# Mutating a helical minibinder against pyridoxamine 5'-phosphate oxidase

The target was pyridoxamine 5'-phosphate oxidase from Actinomycetes, possibly a single domain of it. The site was a surface of strands and adjoining loops. All structures and outcomes here were computed, not measured.

Target sequence: MKLEILGAGECFRLLGTAELGRIAYTDEALPAVVPVNFVLHNRCIVFRTGEGGKLTAAVRNAVVAFEADDFDARARTGWSVTAVGYARVVRGSVERAELAGLGLRPWAPGKQGDFVVIVPEILQGRRIPDPGRPAVNGHSGNPLRQEQFGDRSPWRRGDG

Starting binder, 73 residues: SIMTEIRLLGRYMSQLAQSIDNTAKKLERVIKNKKDSKDDEKEIARLKLKIKLGSQNLKADGKRYDELVKQAQ

The two are predicted to dock like this:
Amino acid sequence: MKLEILGAGECFRLLGTAELGRIAYTDEALPAVVPVNFVLHNRCIVFRTGEGGKLTAAVRNAVVAFEADDFDARARTGWSVTAVGYARVVRGSVERAELAGLGLRPWAPGKQGDFVVIVPEILQGRRIPDPGRPAVNGHSGNPLRQEQFGDRSPWRRGDG
Amino acid sequence: SIMTEIRLLGRYMSQLAQSIDNTAKKLERVIKNKKDSKDDEKEIARLKLKIKLGSQNLKADGKRYDELVKQAQ
Repeated sequence: MKLEILGAGECFRLLGTAELGRIAYTDEALPAVVPVNFVLHNRCIVFRTGEGGKLTAAVRNAVVAFEADDFDARARTGWSVTAVGYARVVRGSVERAELAGLGLRPWAPGKQGDFVVIVPEILQGRRIPDPGRPAVNGHSGNPLRQEQFGDRSPWRRGDG
Repeated sequence: SIMTEIRLLGRYMSQLAQSIDNTAKKLERVIKNKKDSKDDEKEIARLKLKIKLGSQNLKADGKRYDELVKQAQ
């Protein structure tokens, strides 16, 4: 079984093909994980929560982790991408309107929730290729593959 | 980069410390407002366990933080 380490470009491409992921965050002093429907938008992870909910409060301006994958258990092939960065709750009406156009379904029936944006600062991806498919790349597979985005994220974090 | 890891871990540790503090404040309120019931005793034990485990995680994060700082020098 060969583990391929993915570059940032491939990580973003794969995130763009997925609709379901998980947020890891701190809840009452311990790690918690919940599923979210998400979209990749301007190299940021966007998902929707219940309005004023516990998740919104726990992730506001917090360092969180996000993970998405697509794994075929029979073939034992697939990929996983994790992102670590700040999560922010979207407050401005212009940005909310932009994000509302992305087709994210509400977290729960009956009430629109908050939009949360994660700006990835550490992005890691791994793939187990299908044995019948040569996924050779020119990279040596150096395990130091913690990639960072440049200083110019397309999403401002609102600091400073 | 290692500087990004240091910054993110440091911020995460601050958030974990705040979450532990908030949980301790919740525990204090539960003790102060408790009725003499088994449900109150279970909640107190649950919160104490969360604080203990969270504090162990914060200590481990601190060791990792110190390691990263050494590597950066």

The binder's first helix lay across target Ala62, Val63, Tyr86, Glu121 and Ile122. Both helices reached the target's Thr26–Pro31 segment, which turns at Glu28 and Ala29. In each round a script mutated the best design so far, called the parent sequence.

## Round 1: T23V + Q71E

Predicted binding improved with T23V + Q71E, and both mutations were kept. On the first helix, Thr23 had only grazed target Glu28 and Ala29, whereas Val23 rested against Glu28. Position 71 had no lasting contact either way, so replacing threonine's hydroxyl with a methyl was the likelier cause, though it was not tested alone.

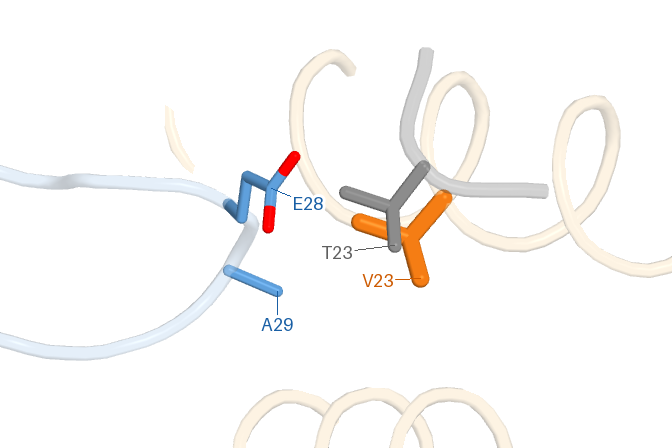
T23V beside target Glu28 and Ala29, with the old side chain gray, the new one orange and target residues blue. The close-ups each come from a single predicted structure, whose polar contacts are dashed; only those that persist from model to model count as bonds in the text.

## Round 2: Y12L + K50M

With Y12L + K50M, predicted affinity fell, and the parent sequence stayed. Binder Tyr12 had hydrogen-bonded to target Thr26 and leaned on Val63, but leucine scarcely reached either. On the second helix, Met50 still touched target Glu28 and Leu30 but lacked lysine's salt bridge to Glu28. Either lost polar interaction could have mattered.

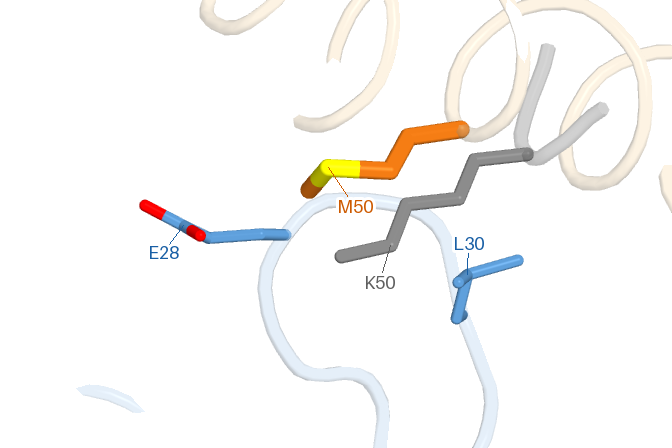
K50M beside target Glu28 and Leu30.

## Round 3: V23N + L53F

The calculation strongly disfavored V23N + L53F, and the pair was dropped. Binder Val23 had rested on target Glu28, and binder Leu53 on target Leu30. The variant could not be placed reliably, so contacts could not show whether added polarity or added bulk was responsible.

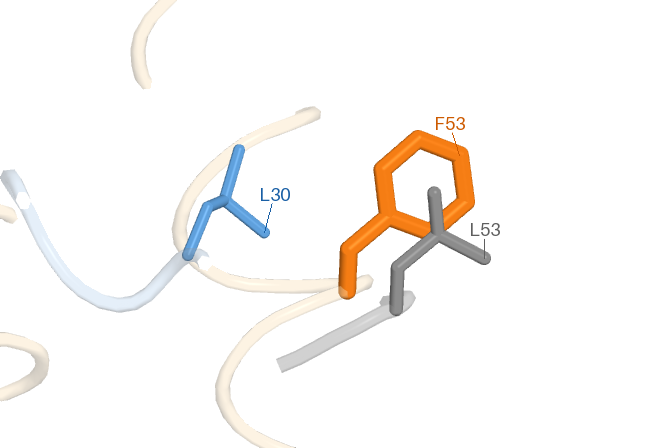
L53F beside target Leu30.

## Round 4: K50R + R64E

Computed binding went up with K50R + R64E, which became the parent sequence. The binder shifted, and Arg50 traded lysine's salt bridge for hydrogen bonds to the backbone of target Asp27 and Glu28, while lying against Glu28 and Leu30. Arginine's broad array of hydrogen-bond donors plausibly suited this turn. Binder Glu64 newly brushed target Arg157, however, and may have contributed.

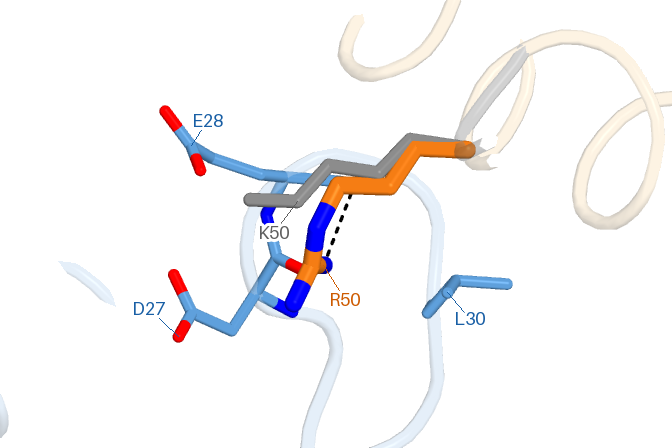
K50R near target Asp27, Glu28 and Leu30, with the old binder laid onto the new pose.

## Round 5: R11W + R50I

R11W + R50I had a large negative predicted effect and was discarded. Binder Trp11 kept arginine's contacts with target Val63 and Tyr86 and added a hydrogen bond to the Asn61 backbone. Binder Ile50 held only target Leu30, so losing the hold on Asp27 and Glu28 seemed the likelier cost.

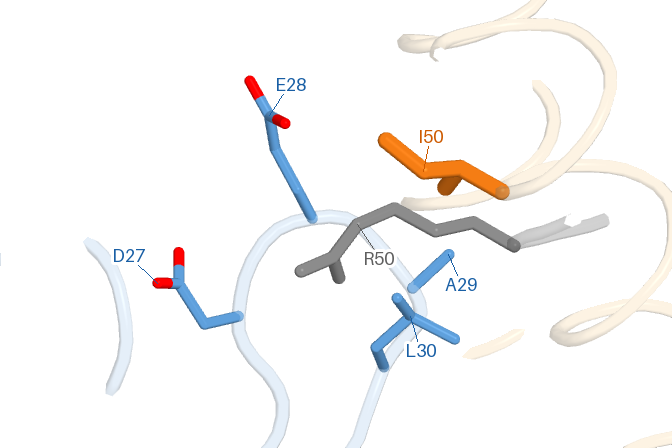
R50I beside target Asp27 through Leu30.

## Round 6: S19Q + E64Y

Predicted binding was reduced by S19Q + E64Y, and neither was kept. Binder Ser19 had hydrogen-bonded to the backbone of target Ala29, and glutamine extended this to Thr26 and Glu28. Binder Tyr64 lost glutamate's faint contact with target Arg157. The contacts, richer overall, did not readily explain the decline.

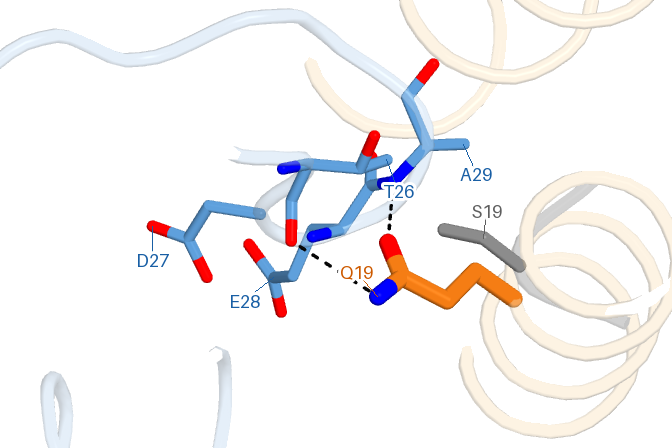
S19Q beside target Thr26 through Ala29.

## Round 7: Q15M + V23N

Under Q15M + V23N, predicted affinity fell sharply, leaving the parent sequence in place. Binder Met15 kept target Ala62 but lost glutamine's packing and backbone hydrogen bond at Val63. Binder Asn23 gained a hydrogen bond to the target's Glu28 backbone, yet the binder shifted and its Arg50 stopped resting on Glu28. That rearrangement may have outweighed the new bond.

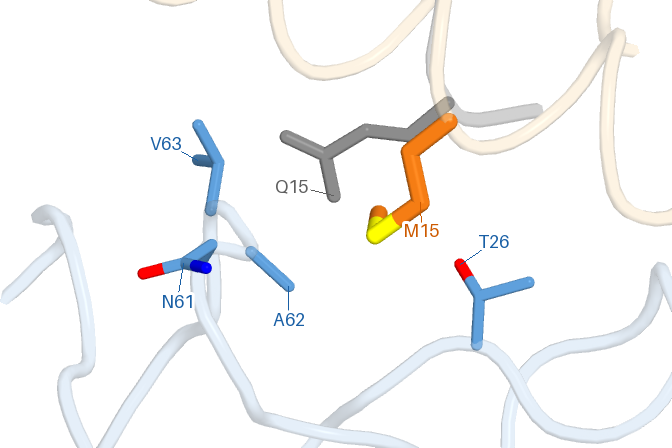
Q15M beside target Thr26, Asn61, Ala62 and Val63.

## Round 8: R11G + Q15N

R11G + Q15N was favored by the calculation and carried forward. Binder Gly11 hardly met target Val63 and Tyr86, where arginine had packed. Binder Asn15 stayed on target Ala62 but gave up Val63. These thinner contacts did not explain the gain, although smaller residues may have let the first helix settle more easily against the strands.

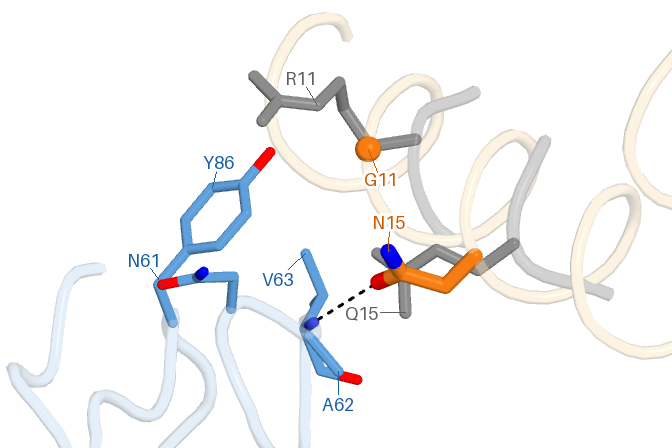
R11G + Q15N beside target Asn61, Ala62, Val63 and Tyr86.

## Round 9: L8F + N57H

Computed binding went down steeply with L8F + N57H, and the variant was set aside. Binder Leu8 had sat among target Val63, Tyr86, Glu121 and Ile122. Phenylalanine also reached Gly85, but binder Thr4 moved from target Glu121 to Ile122, and binder Arg7 lost its Glu121 salt bridge, suggesting that the ring crowded the patch. Binder His57 also lost asparagine's light touch on target Leu30 and Pro31.

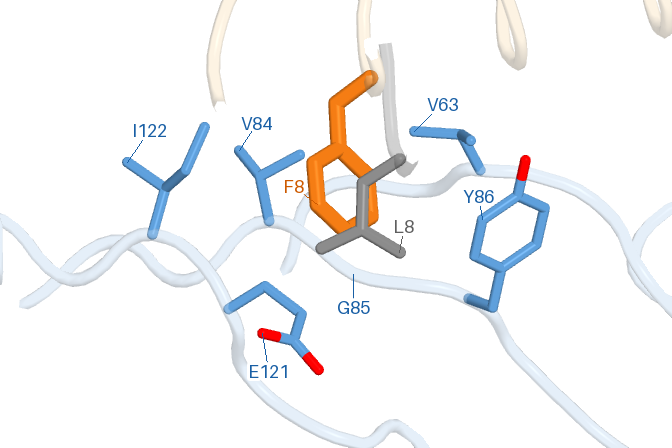
L8F among target Val63, Gly85, Tyr86, Glu121 and Ile122.

## Round 10: G11Y + R50Y

The predicted effect of G11Y + R50Y was strongly negative, so the parent sequence stood. No dependable binding arrangement emerged. In the parent, binder Arg50 now made a salt bridge to target Glu28 alongside its backbone hydrogen bonds, a combination tyrosine could not supply. A ring replacing binder Gly11 may also have crowded target Val63 and Tyr86.

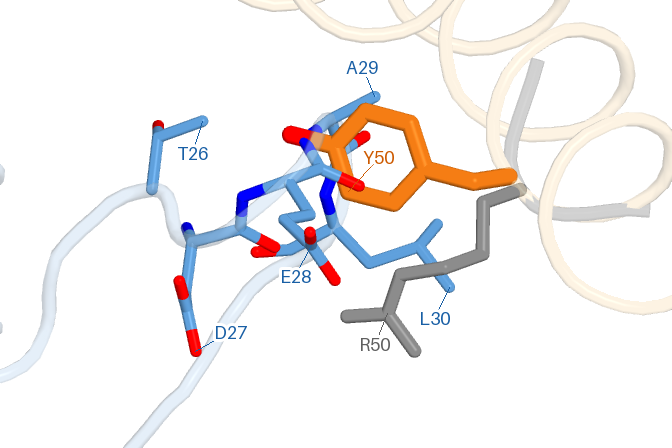
R50Y near target Thr26 through Leu30, with the variant laid onto the earlier design's pose.

## Round 11: L16N + V23M

L16N + V23M greatly reduced predicted binding and was not retained. Binder Leu16 and Val23 had covered target Ala29 and Glu28, respectively. The variant's placement was uncertain, but a polar asparagine and a longer methionine might each have disturbed that fit around the turn.

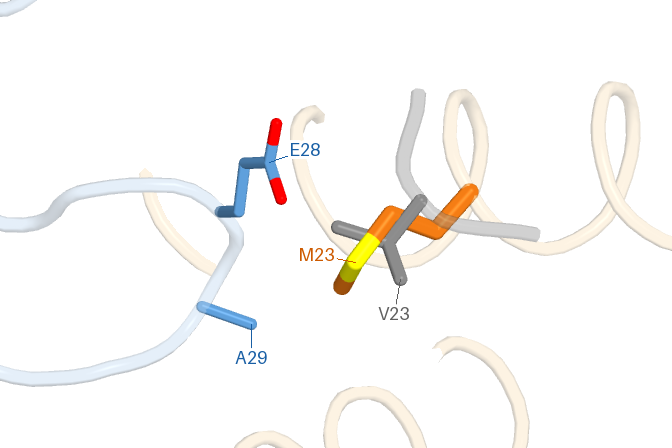
V23M beside target Glu28 and Ala29.

## Round 12: T4H + K26H

The calculation disfavored T4H + K26H, and the parent sequence remained. Binder His4 added hydrogen bonds to target Glu121, and binder Glu5 gained a salt bridge with target Arg157. The shorter, largely neutral His26 lost lysine's salt bridge to target Glu28, which perhaps cost more than those additions returned.

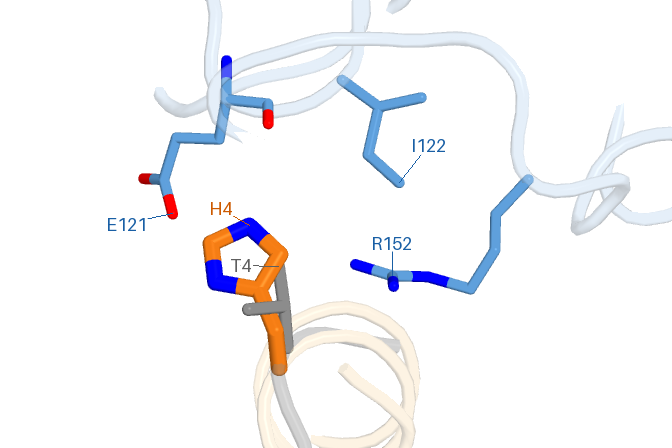
T4H near target Glu121, Ile122 and Arg152, with the old binder laid onto the new pose.

## Round 13: L16W + R50Y

Predicted affinity fell far with L16W + R50Y, and both were dropped. The complex could not be modelled with confidence. Binder Leu16 had met target Ala29, and binder Arg50 had engaged target Asp27, Glu28 and Leu30. Large rings may have fitted this turn poorly, and the positive charge was gone as well.

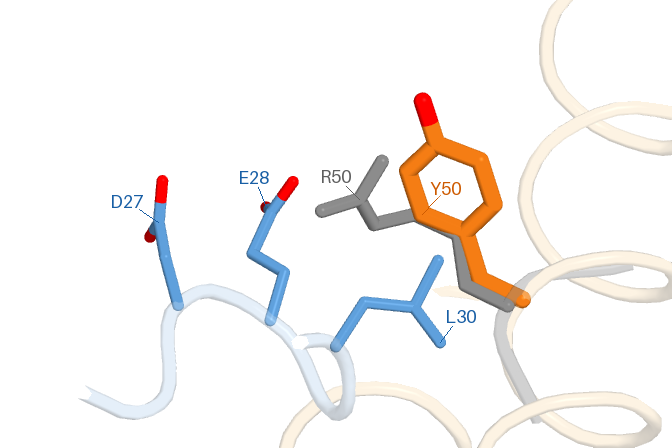
R50Y near target Asp27, Glu28 and Leu30, with the variant overlaid on the earlier design's pose.

## Round 14: E5N + L8T

E5N + L8T sent computed binding sharply down and was rejected. Binder Asn5 removed a negative charge near target Glu147, ordinarily a relief. Binder Thr8, however, kept only target Ile122 from leucine's patch, losing Val63, Tyr86 and Glu121. Threonine was probably too small and polar to cover that largely hydrophobic surface.

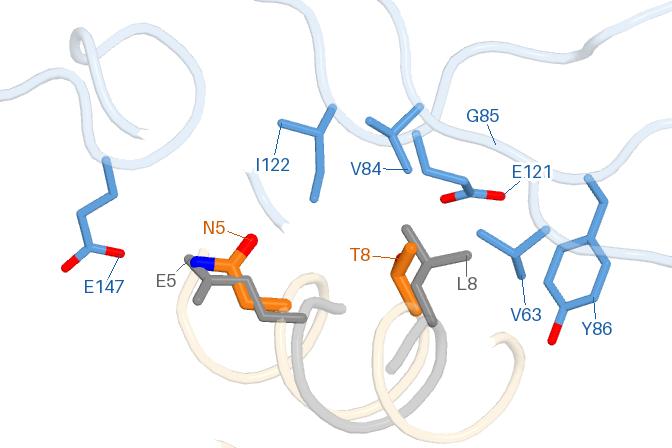
E5N + L8T near target Val63, Tyr86, Glu121, Ile122 and Glu147.

## Round 15: L49E + R50K

With L49E + R50K, predicted binding was essentially unchanged, and the parent sequence was kept. Binder position 49 had no lasting contact either way. Lys50 lost arginine's backbone hydrogen bonds but preserved the salt bridge to target Glu28 and the packing against Glu28 and Leu30. Charge and reach therefore seemed to matter more than those hydrogen bonds in this background.

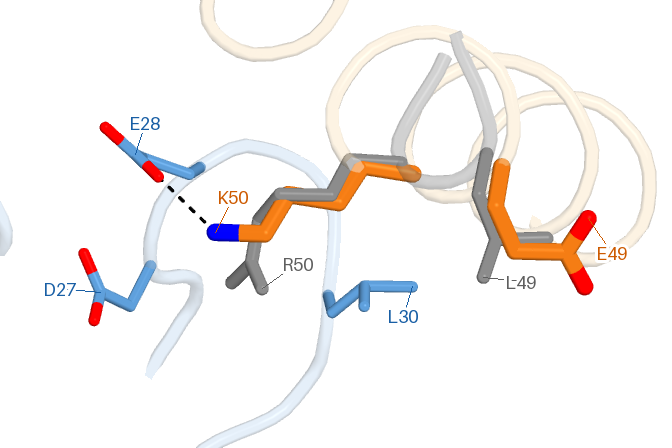
L49E + R50K near target Asp27, Glu28 and Leu30.

## Round 16: R7A + G54N

R7A + G54N was heavily disfavored by the calculation and went no further. The binder had no reliable placement. Alanine could not replace the salt bridge from binder Arg7 to target Glu121. Binder Gly54 had lightly touched target Ala29 and Leu30, where there may have been little room for a side chain.

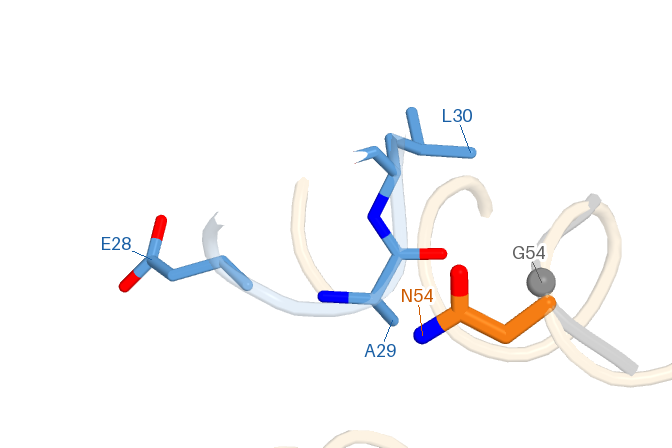
G54N near target Glu28, Ala29 and Leu30, with the variant laid onto the earlier design's pose.

## Round 17: L53Q + G54F

For L53Q + G54F the predicted effect was large and negative, and the parent sequence held. The variant's contacts were too uncertain to read. Glutamine put a polar group where binder Leu53 had met target Leu30, and phenylalanine added bulk near target Ala29 and Leu30. Either could have unseated the second helix.

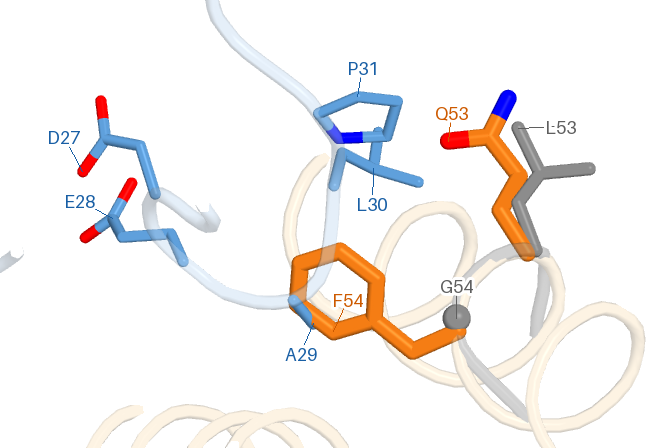
L53Q + G54F near target Asp27 through Pro31, with the variant overlaid on the earlier design's pose.

## Round 18: T4A + R50T

Predicted binding was much reduced by T4A + R50T, which was discarded. Binder Ala4 lost contact with target Glu121, and binder Thr50 reached only target Leu30. Binder Arg46 also lost its salt bridge to target Glu28, so a looser hold on that acid was a likely contributor.

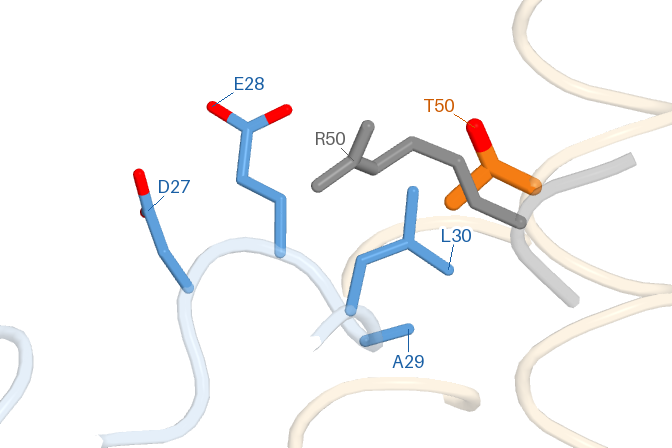
R50T beside target Asp27 through Leu30.

## The final design

The best design came from round 8 and carried R11G + Q15N + T23V + K50R + R64E + Q71E. Its predicted binding was greatly improved over the start, and its interface was modelled with confidence.

Final sequence: SIMTEIRLLGGYMSNLAQSIDNVAKKLERVIKNKKDSKDDEKEIARLKLRIKLGSQNLKADGKEYDELVKEAQ

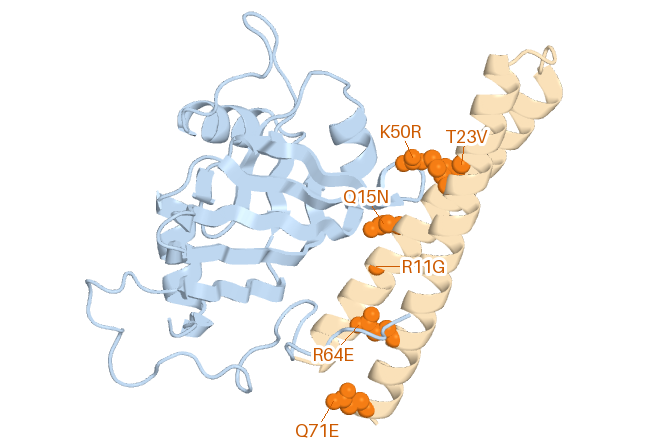
The whole final complex, with the target pale blue, the binder pale orange and side chains that differ from the start as orange spheres.

## What this target wants from a binder

The predictions favored long, positively charged side chains around target Glu28, supplied by binder Lys26, Arg46 and either arginine or lysine at position 50. Aliphatic binder residues Leu16, Val23 and Leu53 covered target Ala29, Glu28 and Leu30, respectively. Binder Ser19 hydrogen-bonded to the turn's backbone, and Gly54 appeared to leave it room.

On the strands, the favored design set binder Leu8 among target Val63, Tyr86 and Ile122, binder Tyr12 on target Val63, and binder Arg7 against target Glu121. The smaller binder residues Gly11 and Asn15 were favored as a pair.

The predictions argued against an uncharged residue at binder position 50, a larger or smaller one at 8, polar or aromatic replacements at 16 and 53, asparagine or methionine at 23, and added bulk at 54. Extra hydrogen bonds did not guarantee a gain. Because mutations always came in pairs, each single-position preference remained an inference.